Scientist: What is the target?

Colleague: A glutaredoxin family protein from Thalassolituus. The site combines a helix near its C-terminus, the neighboring strands and several loops. Every structure and effect here is a prediction, and none rests on binding measurements.

Scientist: The target sequence is: MQRILILLIAAGAAYYVLNPSSSGTTPSAASGRVYIEPGAYRNVQVELYATDWCPYCKQARAFMDKEGISYIEYNVEQDVAALQRQKALLGEKYNPSKANVPFFVANGHTKKGYSEARFIKFLQIAAAAPK

The starting binder, a nanobody, is: QVQLVESGGGLVQAGGSLRLSCAASGSLSNIISMGWYRQAPGKQRELVAAIISKGGRIYADSVKGRFTISRDNAKNTVYLQMNSLKPGDTAVYYCNLERRDRGIDYDYWGQGTQVTVSS

Modelled complex:
């Protein structure tokens, strides 16, 4: 049985956000694109403020587990100090009448709510921030 | 209070090009990022491209090599040059701006502009 190999060779690097000083050869900025190693945002450590039952919290955990992203989780229903930190970090965005989870903190940046696209962007912003 | 005004959407044949613009006004200190998302009917909103103020540019895999994001800092305007358009690029395109204010990151969204790519 002879199989026709369709070579979908990614002709080089995946497109992604690049921090200066990455190892290896960085692409030229002549095209206005900059990229870094695939999965670079996976080195960002995330603080997740969550509950056990929250559907979007479950989606966030699944994504971070799949991508190998390190995170520390706080249950805001069981940890009073974590709830108070969440309220302080959300400030005027805290809504006592609605869910405030999932809530993320990484390298000084914050995000309330989860969708995969917005979370990937959040991780890239955090990866670009100085510690 | 940030206002985002999008322009440049429309109908184009496959293989064609469009250039989207998004002008930001209002309270524009400490911009973290500006960029574009899109949403096709029945699908989730997805990131298309973004410029991160302290980093570089991000592109979705489906648009790399065809779309180019750029920013005019003097005008607080972001552009999306869309080349080699495909019917699968048909969507409402939304401008997004993130800024930091008093330690909190805020998102702002435009109203969206329709892009339709005919075969």

How are they numbered?

Colleague: Sequentially along each chain, without an antibody numbering scheme. Substitutions are always in the binder, and each round is compared with the baseline, the best design so far.

Scientist: The first round is K54I, in CDR2, where the lysine only grazes target Ala128 and Pro130. What happens?

Colleague: Predicted affinity decreases sharply, and no reliable pose emerges. Those neighbors are nonpolar, but a branched hydrocarbon may fit them poorly. Such faint original contacts do little to explain the loss.

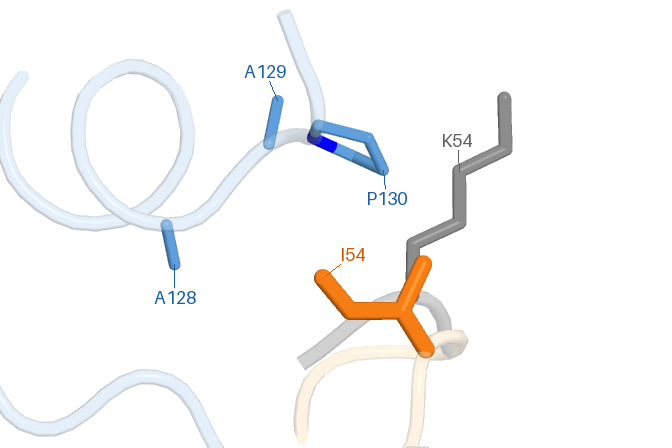
K54I near target Ala128, Ala129 and Pro130, with the old side chain gray, the new one orange and target residues blue. The close-ups each come from a single predicted structure, whose polar contacts are dashed; the discussion ignores those that don't recur across predictions.

Scientist: What about I52S? This CDR2 isoleucine rests against Gln124 and Ile125 on the target helix.

Colleague: It is computed to be highly unfavorable, leaving the binder's placement uncertain. Small, polar serine probably cannot replace that hydrophobic packing.

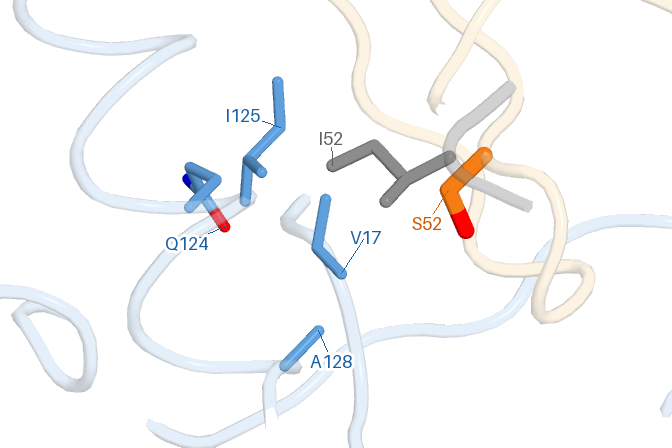
I52S beside target Gln124, Ile125 and Ala128.

Scientist: And I52G+I104K? That changes the same position plus a CDR3 isoleucine lying against target Leu90 and Lys93.

Colleague: The pair badly underperforms in silico, with no dependable pose. Glycine removes a packing side chain, while lysine brings positive charge near target Lys93. Either could be responsible.

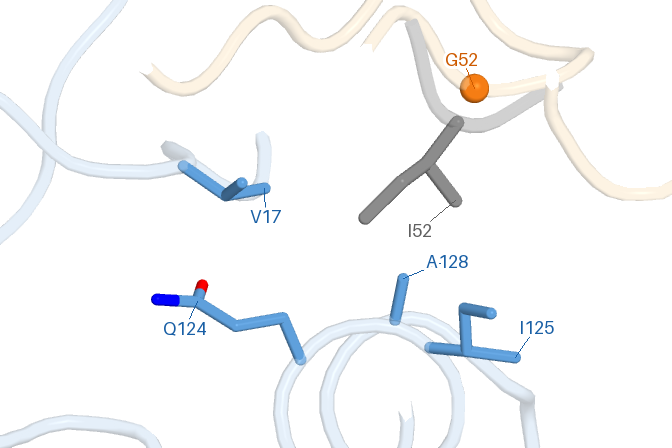
I52G with target Gln124, Ile125 and Ala128.

Scientist: Next is D105S, in CDR3. The aspartate packs against target His109 and hydrogen-bonds to it and to the Thr110 backbone, while its own backbone bonds to Lys93.

Colleague: That brings a large predicted loss, and the complex cannot be modelled confidently. Serine is shorter and uncharged, so it likely cannot sustain the carboxylate's network.

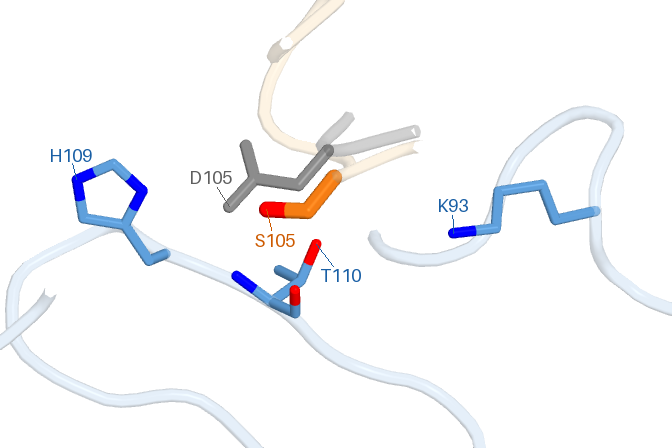
D105S among target Lys93, His109 and Thr110.

Scientist: How does I52M fare, putting methionine where isoleucine meets target Gln124 and Ile125?

Colleague: It is predicted to weaken binding greatly, again without a trustworthy pose. Methionine is hydrophobic but longer and more flexible. Together with the serine result, this suggests that isoleucine's compact, branched shape matters.

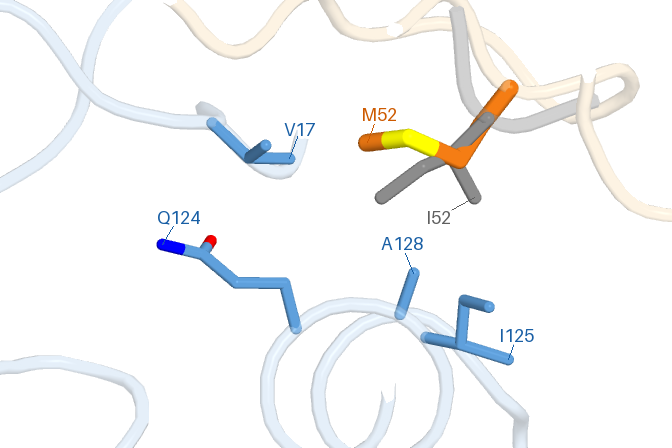
I52M alongside target Gln124, Ile125 and Ala128.

Scientist: Consider I58L+D105G. Binder Ile58, in CDR2, leans on target Gln124, and Asp105 has its bonds to Lys93, His109 and Thr110.

Colleague: Predicted affinity decreases steeply, and no convincing arrangement appears. Losing the aspartate could suffice, judging by D105S, so the leucine's own effect is unknown.

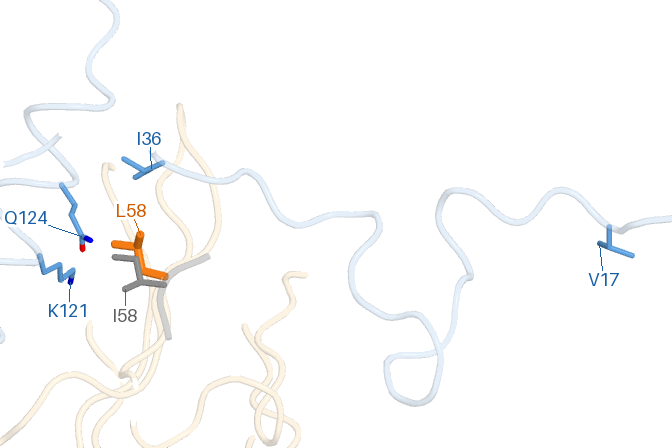
I58L near target Ile36, Lys121 and Gln124.

Scientist: What of R57N? This CDR2 arginine touches target Gly32 and hydrogen-bonds to its backbone.

Colleague: Predicted affinity is essentially unchanged, and the starting design remains the baseline. Asparagine just brushes target Val34. The pose shifts, dropping binder Ile104's contact with Leu90 and Asp107's salt bridge to Lys111. The arginine's contacts appear dispensable.

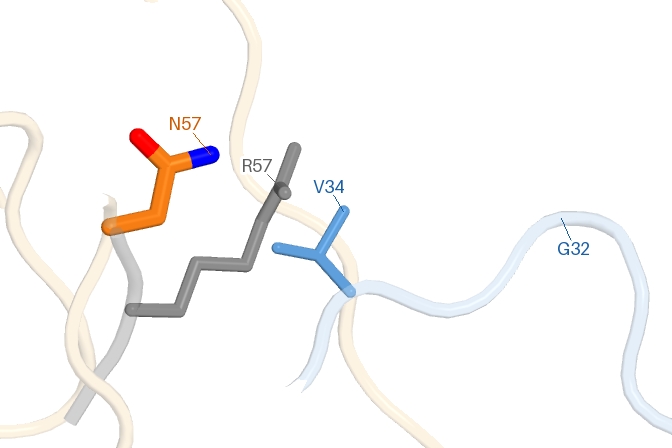
R57N next to target Gly32 and Val34.

Scientist: Now K54Y, at the lysine that skims target Ala128 and Pro130.

Colleague: It outperforms the baseline in silico and takes its place. Tyrosine hydrogen-bonds to target His109 and packs against His109, Ala129 and Pro130. The binder shifts, and its Arg57 loses the bond to Gly32. A flat ring with a polar tip plausibly spans this patch as neither lysine nor isoleucine can.

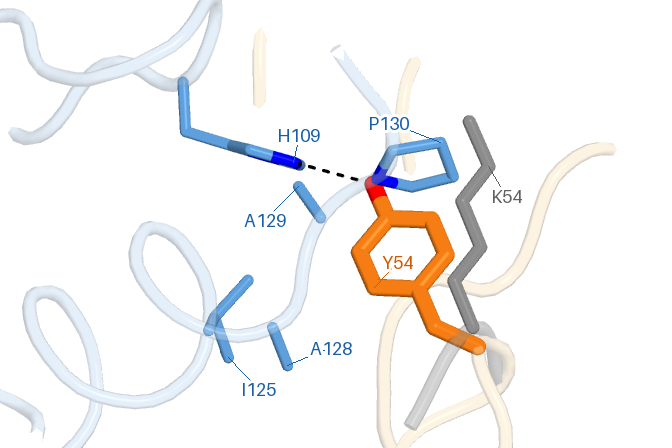
K54Y with target His109, Ile125, Ala128, Ala129 and Pro130.

Scientist: Then comes R57Y+R102Y. Binder Arg57 now lies on target Tyr35 and pairs backbones with Val34, while Arg102, in CDR3, forms a salt bridge with Glu92.

Colleague: The combination is predicted to strengthen binding, and both substitutions are carried forward. Tyr57 packs against target Arg33 and Tyr35 and makes backbone hydrogen bonds with Val34 and Ile36, much like paired strands. Tyr102 rests on Glu92.

As the pose adjusts, binder Tyr54 bonds to the Ile125 backbone, Asp101 forms a salt bridge with Lys93, and Gly103's backbone bonds to Thr110, though a few other contacts lapse. The extended backbone bonding may help, but neither substitution can be credited alone.

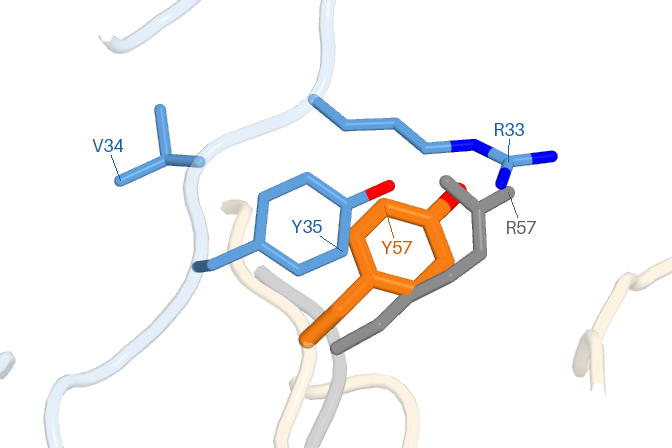
R57Y along target Arg33, Val34 and Tyr35.

Scientist: What does D105Y do? The aspartate currently bonds to target His109, packs against Thr110, and uses its backbone to bond with Thr110 and Lys111.

Colleague: It is computed to be strongly unfavorable, with no credible pose. The ring may crowd the target strand. Since smaller serine also gives a predicted loss, aspartate's particular size and charge seem important.

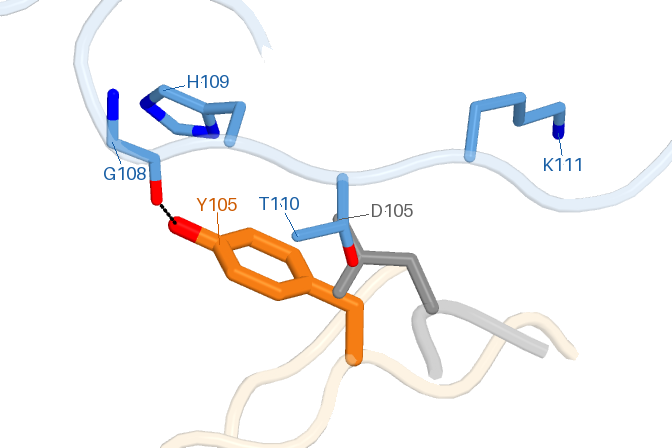
D105Y by target His109, Thr110 and Lys111.

Scientist: And Y54G? The tyrosine bonds to target His109 and the Ile125 backbone, and covers Ala128, Ala129 and Pro130.

Colleague: The result is a large predicted loss. Glycine makes no lasting target contact, and the binder moves, regaining some earlier contacts but losing Ile58's packing on Ile36, Tyr102's on Glu92 and the salt bridge to Lys93. The ring probably helps position the whole interface.

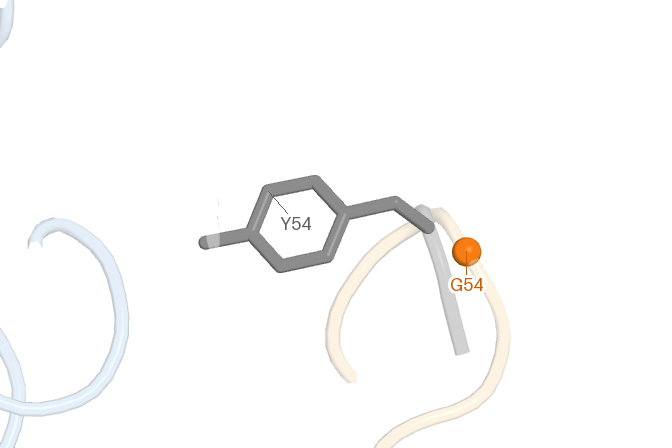
Y54G, with the old binder laid onto the new pose and no target residue close enough to draw.

Scientist: How about G103I, in CDR3, where the glycine backbone bonds to target Thr110?

Colleague: It underperforms in silico. Isoleucine keeps that bond and reaches target Leu89, and binder Arg100 gains a bond to His109. However, binder Tyr102 loses its packing on Glu92, and Asp105 its packing on Thr110. Glycine's flexibility may let the loop settle better.

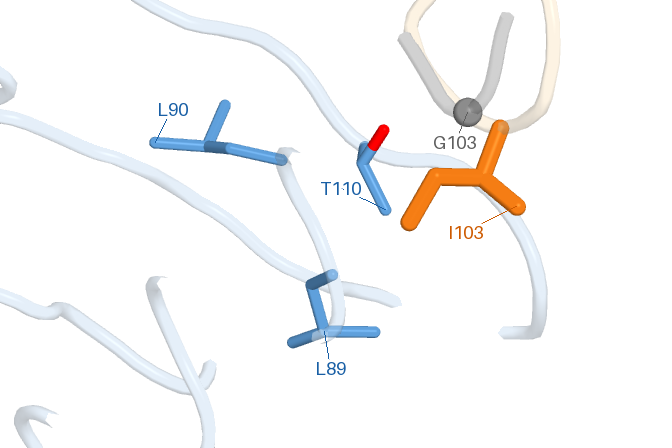
G103I near target Leu89, Leu90 and Thr110.

Scientist: Take Y54R+D101E. The tyrosine contacts target His109, Ile125 and Ala128 through Pro130, and the CDR3 aspartate has its salt bridge to Lys93.

Colleague: Together they are predicted to weaken binding severely. Arginine reaches Ala129 and Pro130 but makes neither of tyrosine's hydrogen bonds, and glutamate finds no steady partner despite keeping the charge. The pose shifts, and binder Asp105 loses backbone bonds to Thr110 and Lys111. Both substitutions may contribute.

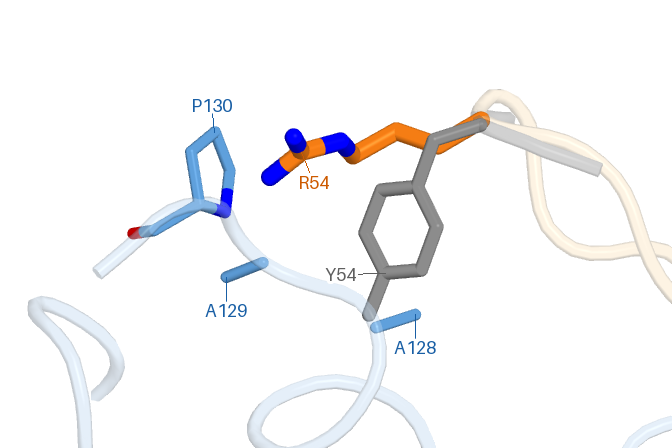
Y54R beside target Ala128, Ala129 and Pro130.

Scientist: What about Y102S, where the ring sits against target Glu92?

Colleague: Predicted affinity increases, making this the new baseline. Serine contacts both Glu92 and Lys93 of the target. A small polar residue may nestle more easily against this charged loop, though one added contact is only a partial explanation.

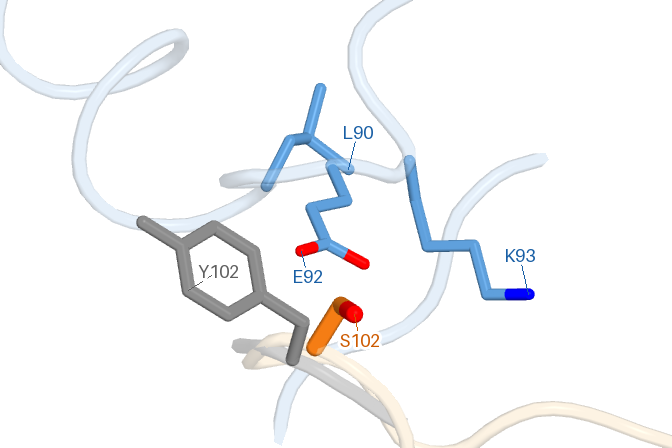
Y102S with target Leu90, Glu92 and Lys93.

Scientist: Next is I58N. The isoleucine now packs against target Ile36 as well as Gln124.

Colleague: It is computed to be very unfavorable. Asparagine hydrogen-bonds to Gln124 but loses Ile36. In the shifted pose, binder Asp105 gains bonds, while Leu47 leaves target Lys121 and Asp101 leaves Lys93. Hydrophobic packing seems worth more here than an extra hydrogen bond.

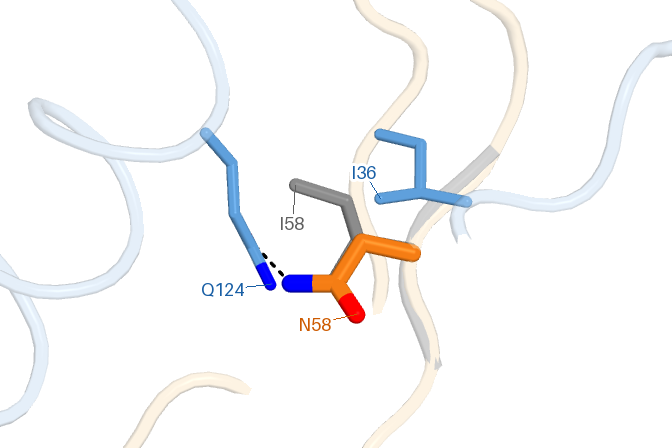
I58N with target Ile36 and Gln124.

Scientist: And Y54K+S102R? The tyrosine bonds to the target's Ile125 backbone and covers Ala128 through Pro130, while the serine touches Glu92 and Lys93.

Colleague: This falls far below the baseline in predicted affinity, and no pose is well supported. Losing the ring is a plausible cause, but the two effects are not separated. The variant is simply the starting design plus R57Y, so Tyr57 does not appear helpful by itself.

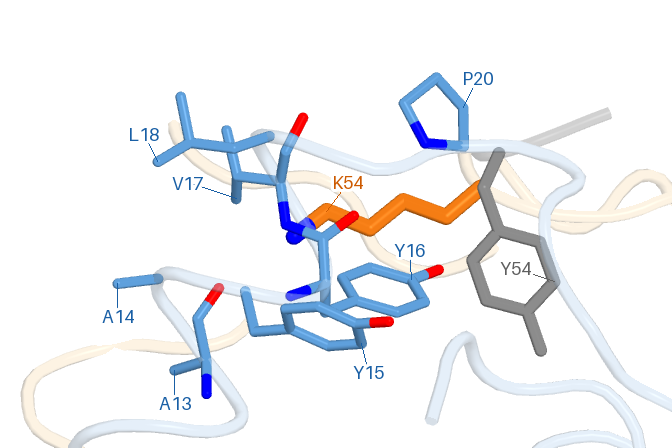
Y54K, with the variant laid onto the earlier pose, near target residues Ala13 through Leu18 and Pro20.

Scientist: How does Y57L compare? The tyrosine lies on target Arg33 and Tyr35 and pairs backbones with Val34 and Ile36.

Colleague: It is about neutral in silico, so the baseline keeps tyrosine. Leucine preserves all those contacts, although binder Asp105 loses one bond to Thr110. Backbone pairing with some side-chain packing seems sufficient, without an aromatic ring.

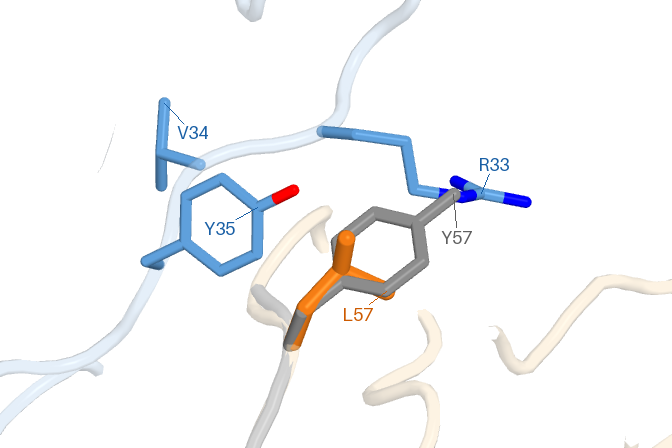
Y57L along target Arg33, Val34 and Tyr35.

Scientist: What happens with D101P, at the aspartate that packs against target Lys93 and forms a salt bridge with it?

Colleague: Predicted affinity decreases markedly. Proline holds no stable target contact. Binder Ile104 also loses target Phe103, and Asp105 loses its packing on His109 and backbone pairing with Thr110. Removing the charge and constraining the backbone probably both disturb CDR3.

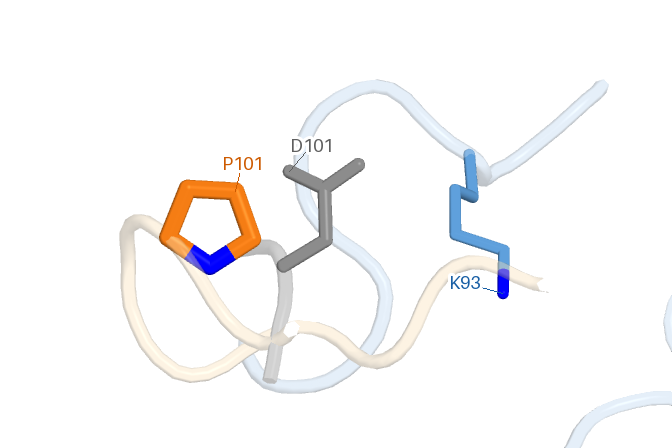
D101P beside target Lys93.

Scientist: Which design comes out best overall?

Colleague: The one carrying K54Y+R57Y+R102S. It far outperforms the starting design in silico, although its modelled interface is only moderately confident.

Its sequence is: QVQLVESGGGLVQAGGSLRLSCAASGSLSNIISMGWYRQAPGKQRELVAAIISYGGYIYADSVKGRFTISRDNAKNTVYLQMNSLKPGDTAVYYCNLERRDSGIDYDYWGQGTQVTVSS

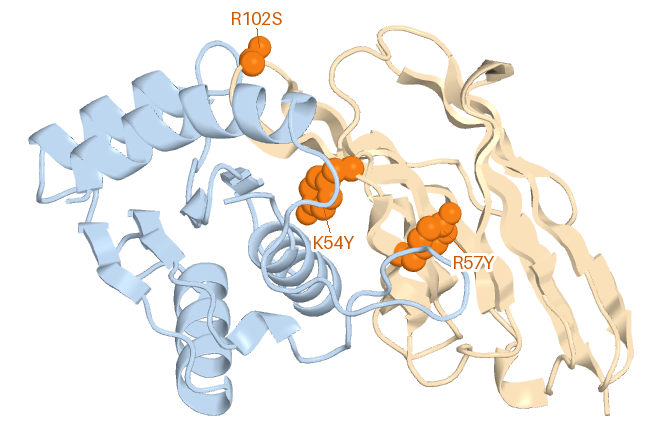
The final complex, with the target pale blue, the binder pale orange and the side chains that differ from the start as orange spheres.

Scientist: So what does this target want from a binder?

Colleague: In CDR2, the predictions favor isoleucine at 52 against target Ile125, tyrosine at 54 over Ala128 through Pro130, and hydrophobic Ile58 against Ile36 and Gln124. Position 57 pairs its backbone with the target loop and accepts tyrosine or leucine.

In CDR3, they favor Asp101 facing target Lys93, a small polar residue at 102, glycine at 103, and Asp105 along His109 through Lys111. Binder Ile104 packs against Leu90, Lys93 and Phe103, but is never varied alone.

Other contacts are present in the model but untested. Binder Glu98 and Asp107 form salt bridges with the target's basic patch of Lys111, Arg118 and Lys121. Ser33 and Asn96 bond to Lys121, and framework residues Tyr37, Leu47 and Trp109 lie against its helix.

The predictions argue against replacing Ile52 or Asp105, removing the ring at 54, making 58 polar, putting proline at 101 or adding bulk at 103. They favor a new contact mainly when the surrounding packing and backbone bonds survive.